Student: A phenylalanine on one of the target's helices sits at the heart of this site, ringed by binder side chains. The target is a DNA-binding protein from Pseudomonadota, possibly a single domain of it, and the binder is a nanobody.

Target sequence: MKKYTELDRIIMEKIGVTPIPFHLLFSHDDIPAECKKIAMKEGKSEPFRILDRRLQALRKAGNIRSTSKGWVRT

Starting nanobody: QVQLQESGGGLVQAGGSLRLSCTTSGFTNSNFALSWFRQAPGEEREFVGRIFAAGSNTRYADSVKGRFTISRDNAKNTFYLQMNSLKTEDTAVYYCAAYQFGLDLDYWGQGTQVTVSS

Computed backbone of the complex, before any changes:
């Protein structure tokens, strides 16, 4: 429940009306750092997979959508 | 279906250079990450470097920074690992692997042997 709250908050701060692709989201200091913490706790080897899963969850919840140029707010 | 095939491995003297290739097929878009890993006998598989296909952003393990470079040729659907200033400790089987975003799927090649002699 609460373990993704901070990562999701940071993600939503960076996604706006201008599309931002995955690699740019992952290039911010705070997103990779939070993903590393979660990956270590979950025994995952690749932090970027945590970001991908959270983006999919936020998309399914209706908060963001994927475009050919990146992620945007719904 | 997605497929990865490594090539370009071989025997090289320490201080030398070698370029590995990872030919990709079956991807419908650039929404994936391509990584190089290596495994020496008796060791766990070790991350070498990664490129995000859509943006060409790269990241390298500390042990190879400044010596190894990942690049791509979009026309050939091929990613490269340029290995310079090779050391005997770089001897390993090198693998390319792809993670497909949105599907949470991994694909692996069969590996190519790199042997660095003194």
């Amino acid at each position: 429940m609460k373990k993704y709250t901070e990562l999701d908050r940071i993600i939503m701060e960076k996604i706006g009306v201008t599309p931002i692709p995955f690699h740019l989201l992952f290039s911010h200091d705070d997103i990779p750092a939070e993903c590393k913490k979660i990956a270590m706790k979950e025994g995952k080897s690749e932090p970027f997979r945590i970001l991908d899963r959270r983006l999919q969850a936020l998309r399914k919840a209706g908060n963001i959508r994927s475009t050919s140029k990146g992620w945007v707010r719904t | 279906q997605v497929q990865l095939q490594e090539s370009g491995g071989g025997l090289v003297q320490a201080g030398g250079s070698l370029r590995l290739s990872c030919t990709t097929s079956g991807f419908t878009n650039s929404n994936f990450a391509l990584s190089w890993f290596r495994q020496a006998p008796g060791e766990e598989r070790e991350f070498v470097g990664r490129i995000f296909a859509a943006g060409s952003n790269t990241r390298y393990a500390d042990s190879v920074k400044g010596r190894f470079t990942i690049s791509r040729d979009n026309a050939k659907n091929t990613f490269y690992l340029q290995m310079n200033s090779l050391k005997t400790e770089d001897t390993a089987v090198y693998y390319c692997a792809a993670y497909q975003f949105g599907l949470d799927l991994d694909y692996w090649g069969q590996g190519t042997q790199v042997t660095v002699s003194s």

Tutor: That residue is Phe48, counting sequentially along each chain rather than by an antibody scheme. The structures and binding outcomes here are all predictions, with no measurements behind them.

Student: In the binder's CDR3, Tyr99 lies against target Phe48, Arg49 and Asp52 and hydrogen-bonds to that aspartate. Does the Y99K candidate bind more tightly than our baseline, the starting design?

Tutor: No, it is predicted to bind less tightly. It has no reliable pose, so its contacts are unknown. A flexible lysine probably cannot replace the ring's broad packing surface, and its charge may sit badly beside Arg49.

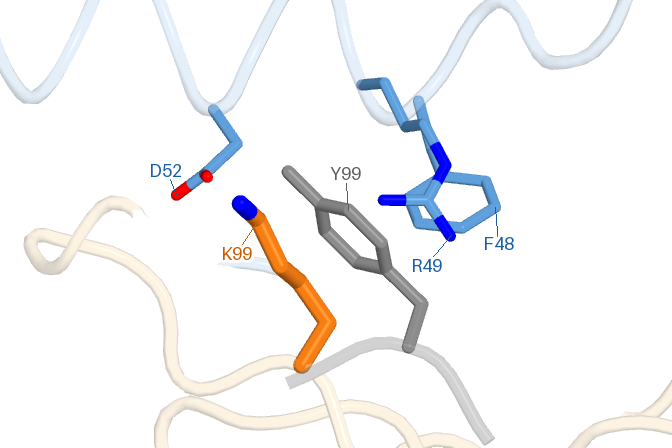
Y99K is shown with target Phe48, Arg49 and Asp52, with the old side chain gray, the new one orange and target residues blue. Here and below, any dashes link polar atoms that lie close in one sampled model; some don't hold up in repeat predictions, and the text doesn't count them.

Student: Gly55 in the binder's CDR2 just grazes target His23. How does predicted affinity change with G55D?

Tutor: It falls. The binder cannot be placed with confidence, so no contact explains why. Glycine allows backbone shapes that other residues find costly, which may matter here.

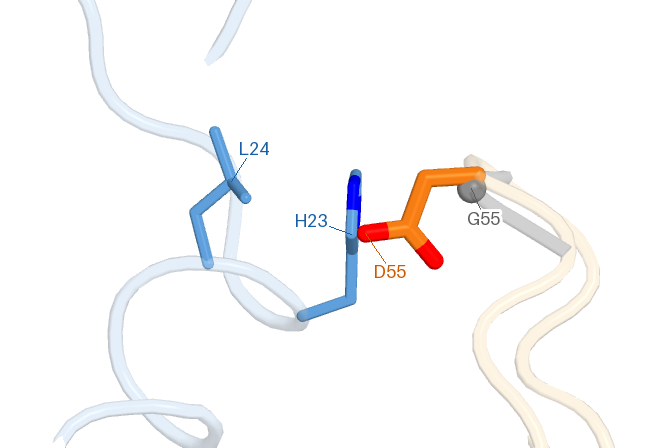
G55D is laid onto the earlier design's pose, beside target His23 and Leu24.

Student: Ala33 in CDR1 rests on target Phe48. If A33I were the only difference from the baseline, would binding remain the same?

Tutor: No, it would be expected to decrease. The pose becomes uncertain, but a plausible reading is that alanine fits a space against Phe48 too small for branched isoleucine.

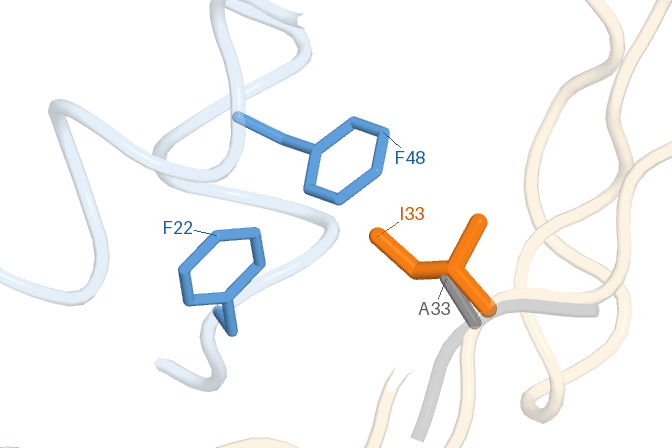
A33I appears with target Phe22 and Phe48.

Student: Back at binder Gly55, on the edge of target His23, is binding lower or higher after G55E?

Tutor: Lower, by prediction, and no dependable pose emerges. Carrying the negative charge one carbon farther out than aspartate does apparently solves nothing.

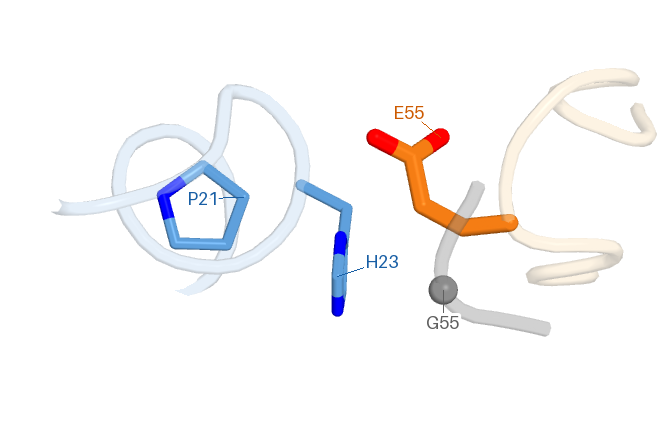
G55E is drawn near target Pro21 and His23.

Student: G55T puts a small, uncharged side chain at that same glancing contact. True or false: this candidate no longer binds as well as the baseline.

Tutor: True, it is predicted to bind far less well. Its placement is unresolved, but negative charge cannot be the whole problem at this position. Branching next to the backbone might strain the loop.

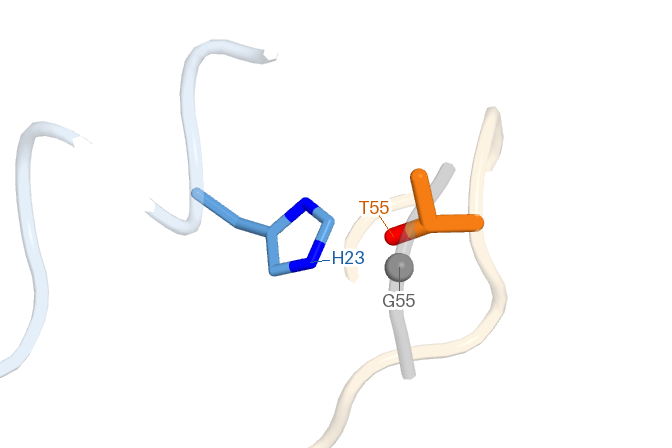
G55T is shown beside target His23.

Student: With G55K, the glycine skimming target His23 becomes positively charged. Does that bind more tightly than the baseline?

Tutor: No, much less tightly in the prediction. There is no trustworthy pose to inspect, though with both charges faring poorly, a simple charge mismatch looks unlikely.

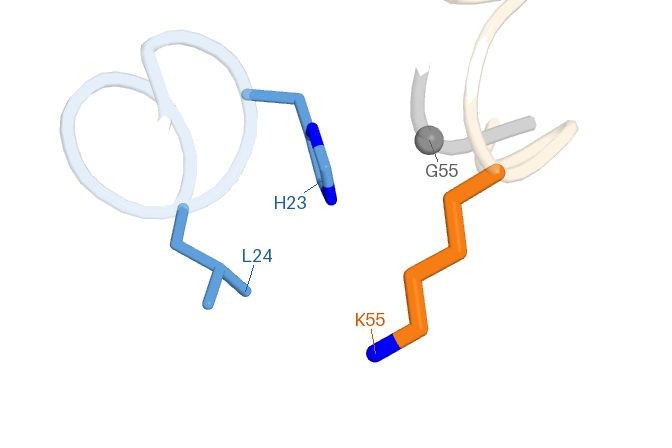
G55K appears with target His23 and Leu24.

Student: What happens to predicted affinity when G55I makes that lightly touching residue hydrophobic?

Tutor: It falls. Ile55 does settle against target His23, but binder Arg50 loses its salt bridge to target Glu46. The added contact may come at the price of shifting the binder.

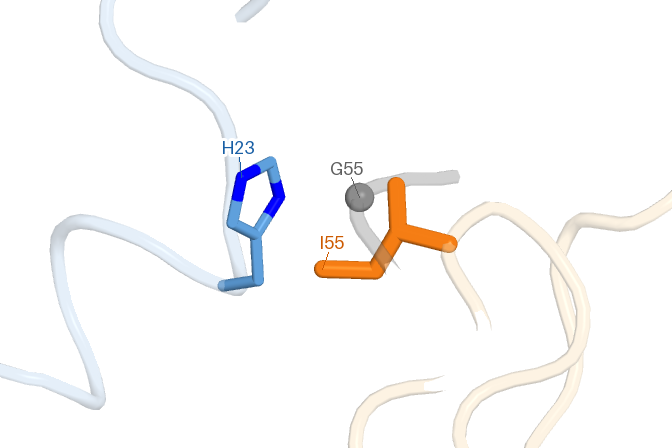
G55I is drawn with target His23.

Student: If the only difference were G55Y, an aromatic ring where glycine brushes target His23, would binding remain the same?

Tutor: Yes, computed binding is about the same, and the baseline keeps Gly55. Tyr55 leans on target Pro21 and His23. Target Glu46 gains a hydrogen bond from binder Ser35 and packing from binder Phe37 but loses its salt bridge with Arg50, while binder Phe52 leaves target Phe26. The gains and losses seem to cancel.

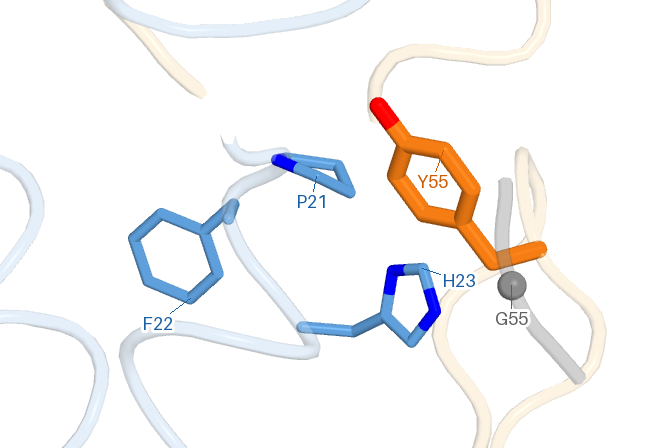
G55Y is shown with target Pro21, Phe22 and His23.

Student: The binder's Arg59, in CDR2, has no consistent target contact. Is binding lower or higher after R59Y?

Tutor: Predicted binding is lower. The candidate lacks a reliable pose, and the contacts offer no explanation. A residue can apparently matter without a steady partner.

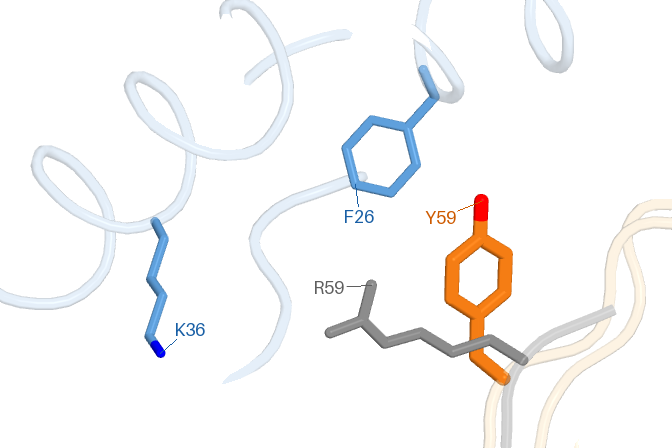
The binder's R59Y edit appears with target Phe26 and Lys36.

Student: Leu105 in CDR3 also has no lasting contact with the target. True or false: with L105V, the binder no longer binds as well as the baseline.

Tutor: False, it is predicted to bind better, and L105V enters the baseline. Val105 makes no steady contact either, so the interface does not explain this. The smaller, branched side chain might help CDR3 hold a suitable shape.

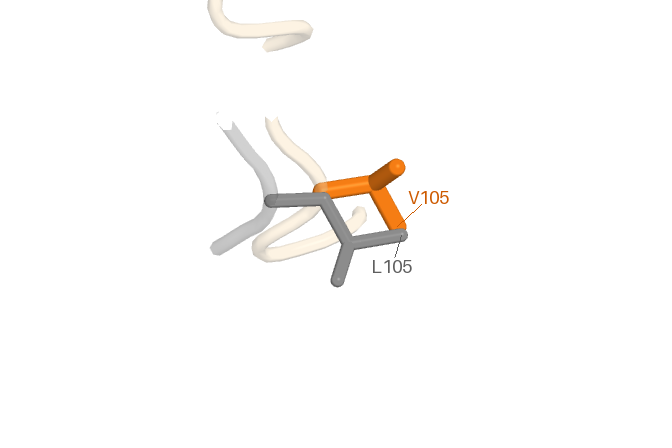
L105V is shown with no target residue close enough to draw.

Student: Its neighbour Asp104 likewise lacks a regular target partner. Does the D104Q candidate bind more tightly than this new baseline?

Tutor: Yes, more tightly as modelled, so D104Q is carried forward too. Gln104 lightly brushes target Asp52, Arg53 and Gln56. Such faint contact suggests that the benefit may come from removing a negative charge near Asp52 while keeping a polar group.

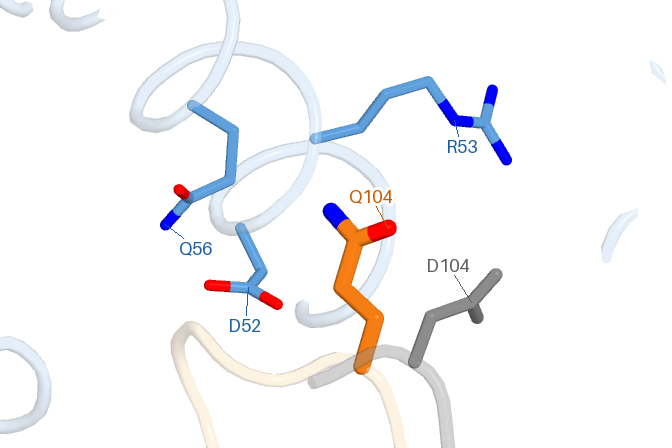
D104Q is drawn with target Asp52, Arg53 and Gln56.

Student: Gly102 in CDR3 hydrogen-bonds through its backbone to target Asp52. Describe the change in predicted affinity from G102Y.

Tutor: It falls sharply. Tyr102 keeps the backbone bond and lies against the target's Gln56 and Arg59, while binder Phe101 picks up contact with Asp52. However, target Glu46 loses both its packing with binder Phe47 and its salt bridge with binder Arg50. Accommodating this side chain may pull the binder away from Glu46.

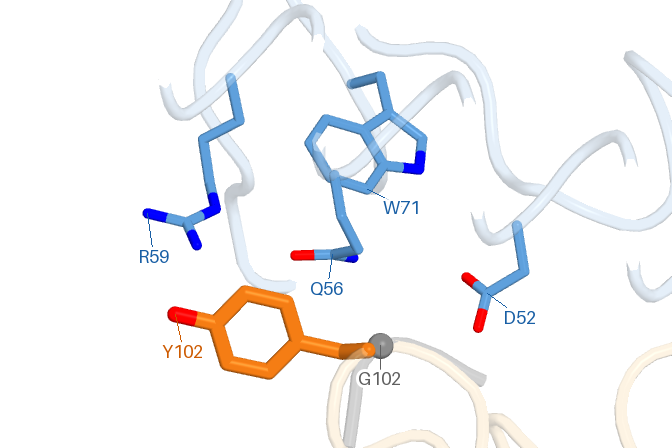
G102Y appears with target Asp52, Gln56, Arg59 and Trp71.

Student: In the baseline, Ala54 of CDR2 sits against target His23. With A54W as the only difference, would binding stay the same?

Tutor: No, a large decrease is predicted. No convincing pose remains, but tryptophan is probably too bulky for a spot where a methyl group already reaches the target.

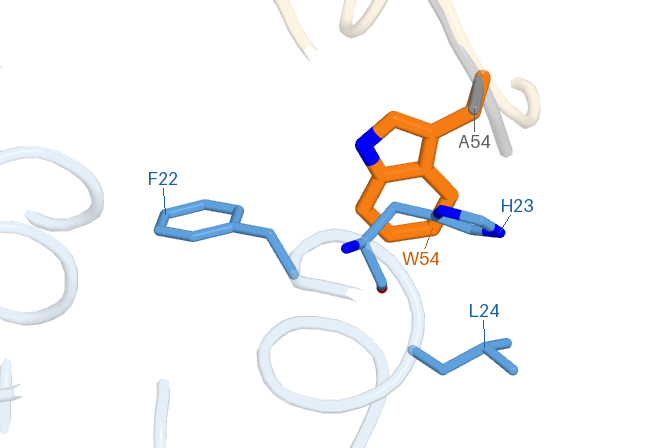
A54W is laid onto the earlier design's pose, near target Phe22, His23 and Leu24.

Student: Returning to binder Gly102 and its backbone bond to target Asp52, is binding lower or higher after G102F?

Tutor: Higher, by prediction, and G102F joins the baseline. Phe102 makes backbone hydrogen bonds to target Asp52 and Gln56 and nestles against the target's Gln56, Arg59, Ser66 and Trp71. Binder Gln104 also gains a hydrogen bond to the backbone of Asp52. The ring seems to cover a surface that glycine leaves bare. Tyrosine differs only by a hydroxyl, so that group presumably lacks the room or the partner needed to sit the same way.

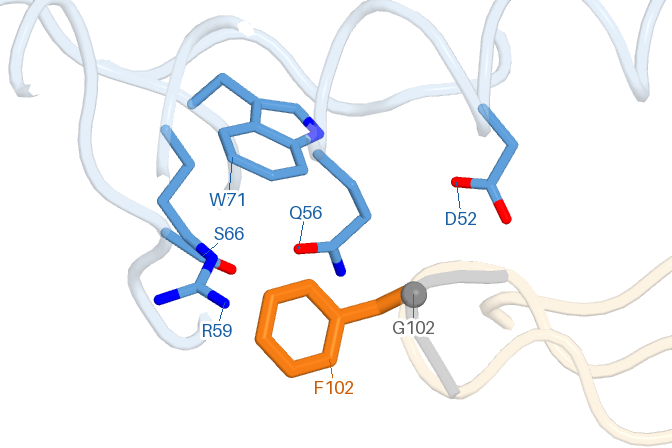
G102F is shown with target Asp52, Gln56, Arg59, Ser66 and Trp71.

Student: Q104Y replaces the binder glutamine now bonded to the backbone of target Asp52. True or false: this candidate no longer binds as well as the baseline.

Tutor: True, its computed binding is far weaker. Tyr104 presses against target Asp52, Arg53 and Gln56, but the hydrogen bond is gone. This polar patch appears to suit a well-placed amide better than a bulky ring.

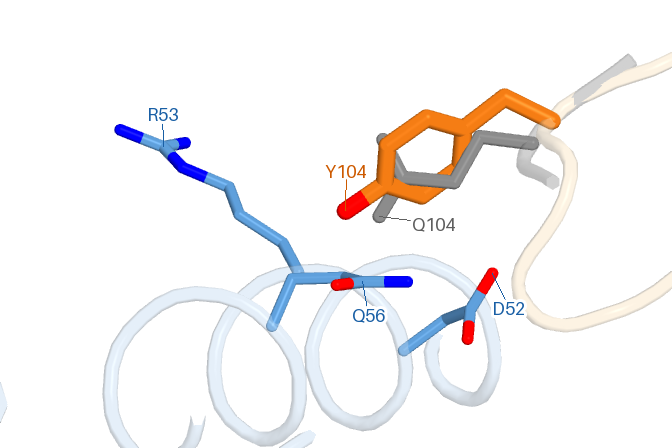
Q104Y is drawn with target Asp52, Arg53 and Gln56.

Student: Binder Gly55 still only skims target His23. Does G55N bind more tightly than the baseline?

Tutor: No, it is expected to bind far less tightly. Asn55 rests on His23, but target Glu46 loses its salt bridges to binder Arg50 and binder Arg59, both present in this baseline. The binder's Arg59 ends up near the like-charged target Lys36, and binder Phe102 loses contact with the target's own Arg59. As with isoleucine and tyrosine, a side chain here seems to shift the interface, and only tyrosine appears to make up the cost.

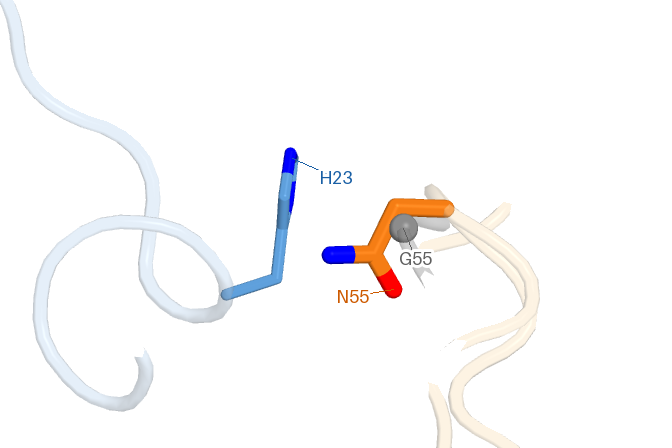
G55N appears beside target His23.

Student: Which design comes out best overall?

Tutor: The one carrying L105V, D104Q and G102F, all in CDR3. It is predicted to bind far better than the start, and its interface is modelled with confidence.

Its sequence is: QVQLQESGGGLVQAGGSLRLSCTTSGFTNSNFALSWFRQAPGEEREFVGRIFAAGSNTRYADSVKGRFTISRDNAKNTFYLQMNSLKTEDTAVYYCAAYQFFLQVDYWGQGTQVTVSS

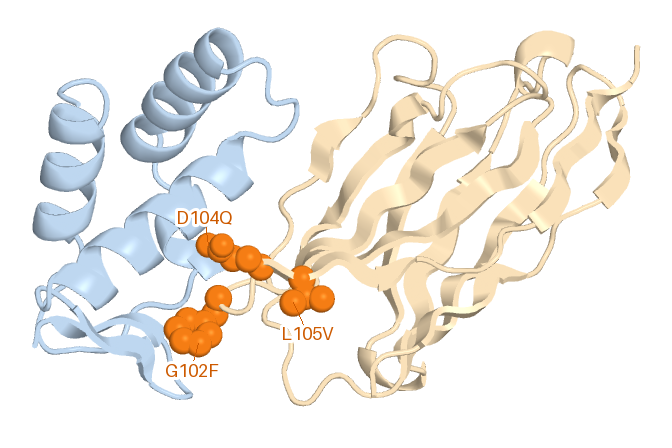
The whole final complex shows the target in pale blue and the binder in pale orange, with side chains that differ from the start as orange spheres.

Student: So what does this target want from a binder?

Tutor: The predictions favor a snug, largely aromatic cover for target Phe48, supplied by binder Ala33, Arg50, Phe52, Tyr99 and Phe101. Position 33 does better small, and position 99 does better with its hydrogen-bonding tyrosine than with lysine. Around that core, binder Arg50 and Arg59 pair with target Glu46, and binder Asp106 pairs with target Arg49. The case for Arg50, Phe52, Phe101 and Asp106 rests on modelled contacts, since no edit tests them directly.

In CDR3, the predictions favor phenylalanine at 102 to reach target Ser66 and Trp71, glutamine at 104 to bond with the backbone of target Asp52, and valine at 105, probably for loop shape. Near target His23, they favor keeping the binder's small Ala54 and Gly55, with tyrosine the only tolerated replacement tried at 55. They argue against bulk at 33 or 54, tyrosine at binder positions 59, 102 or 104, and extra packing that leaves target Glu46 without its partners.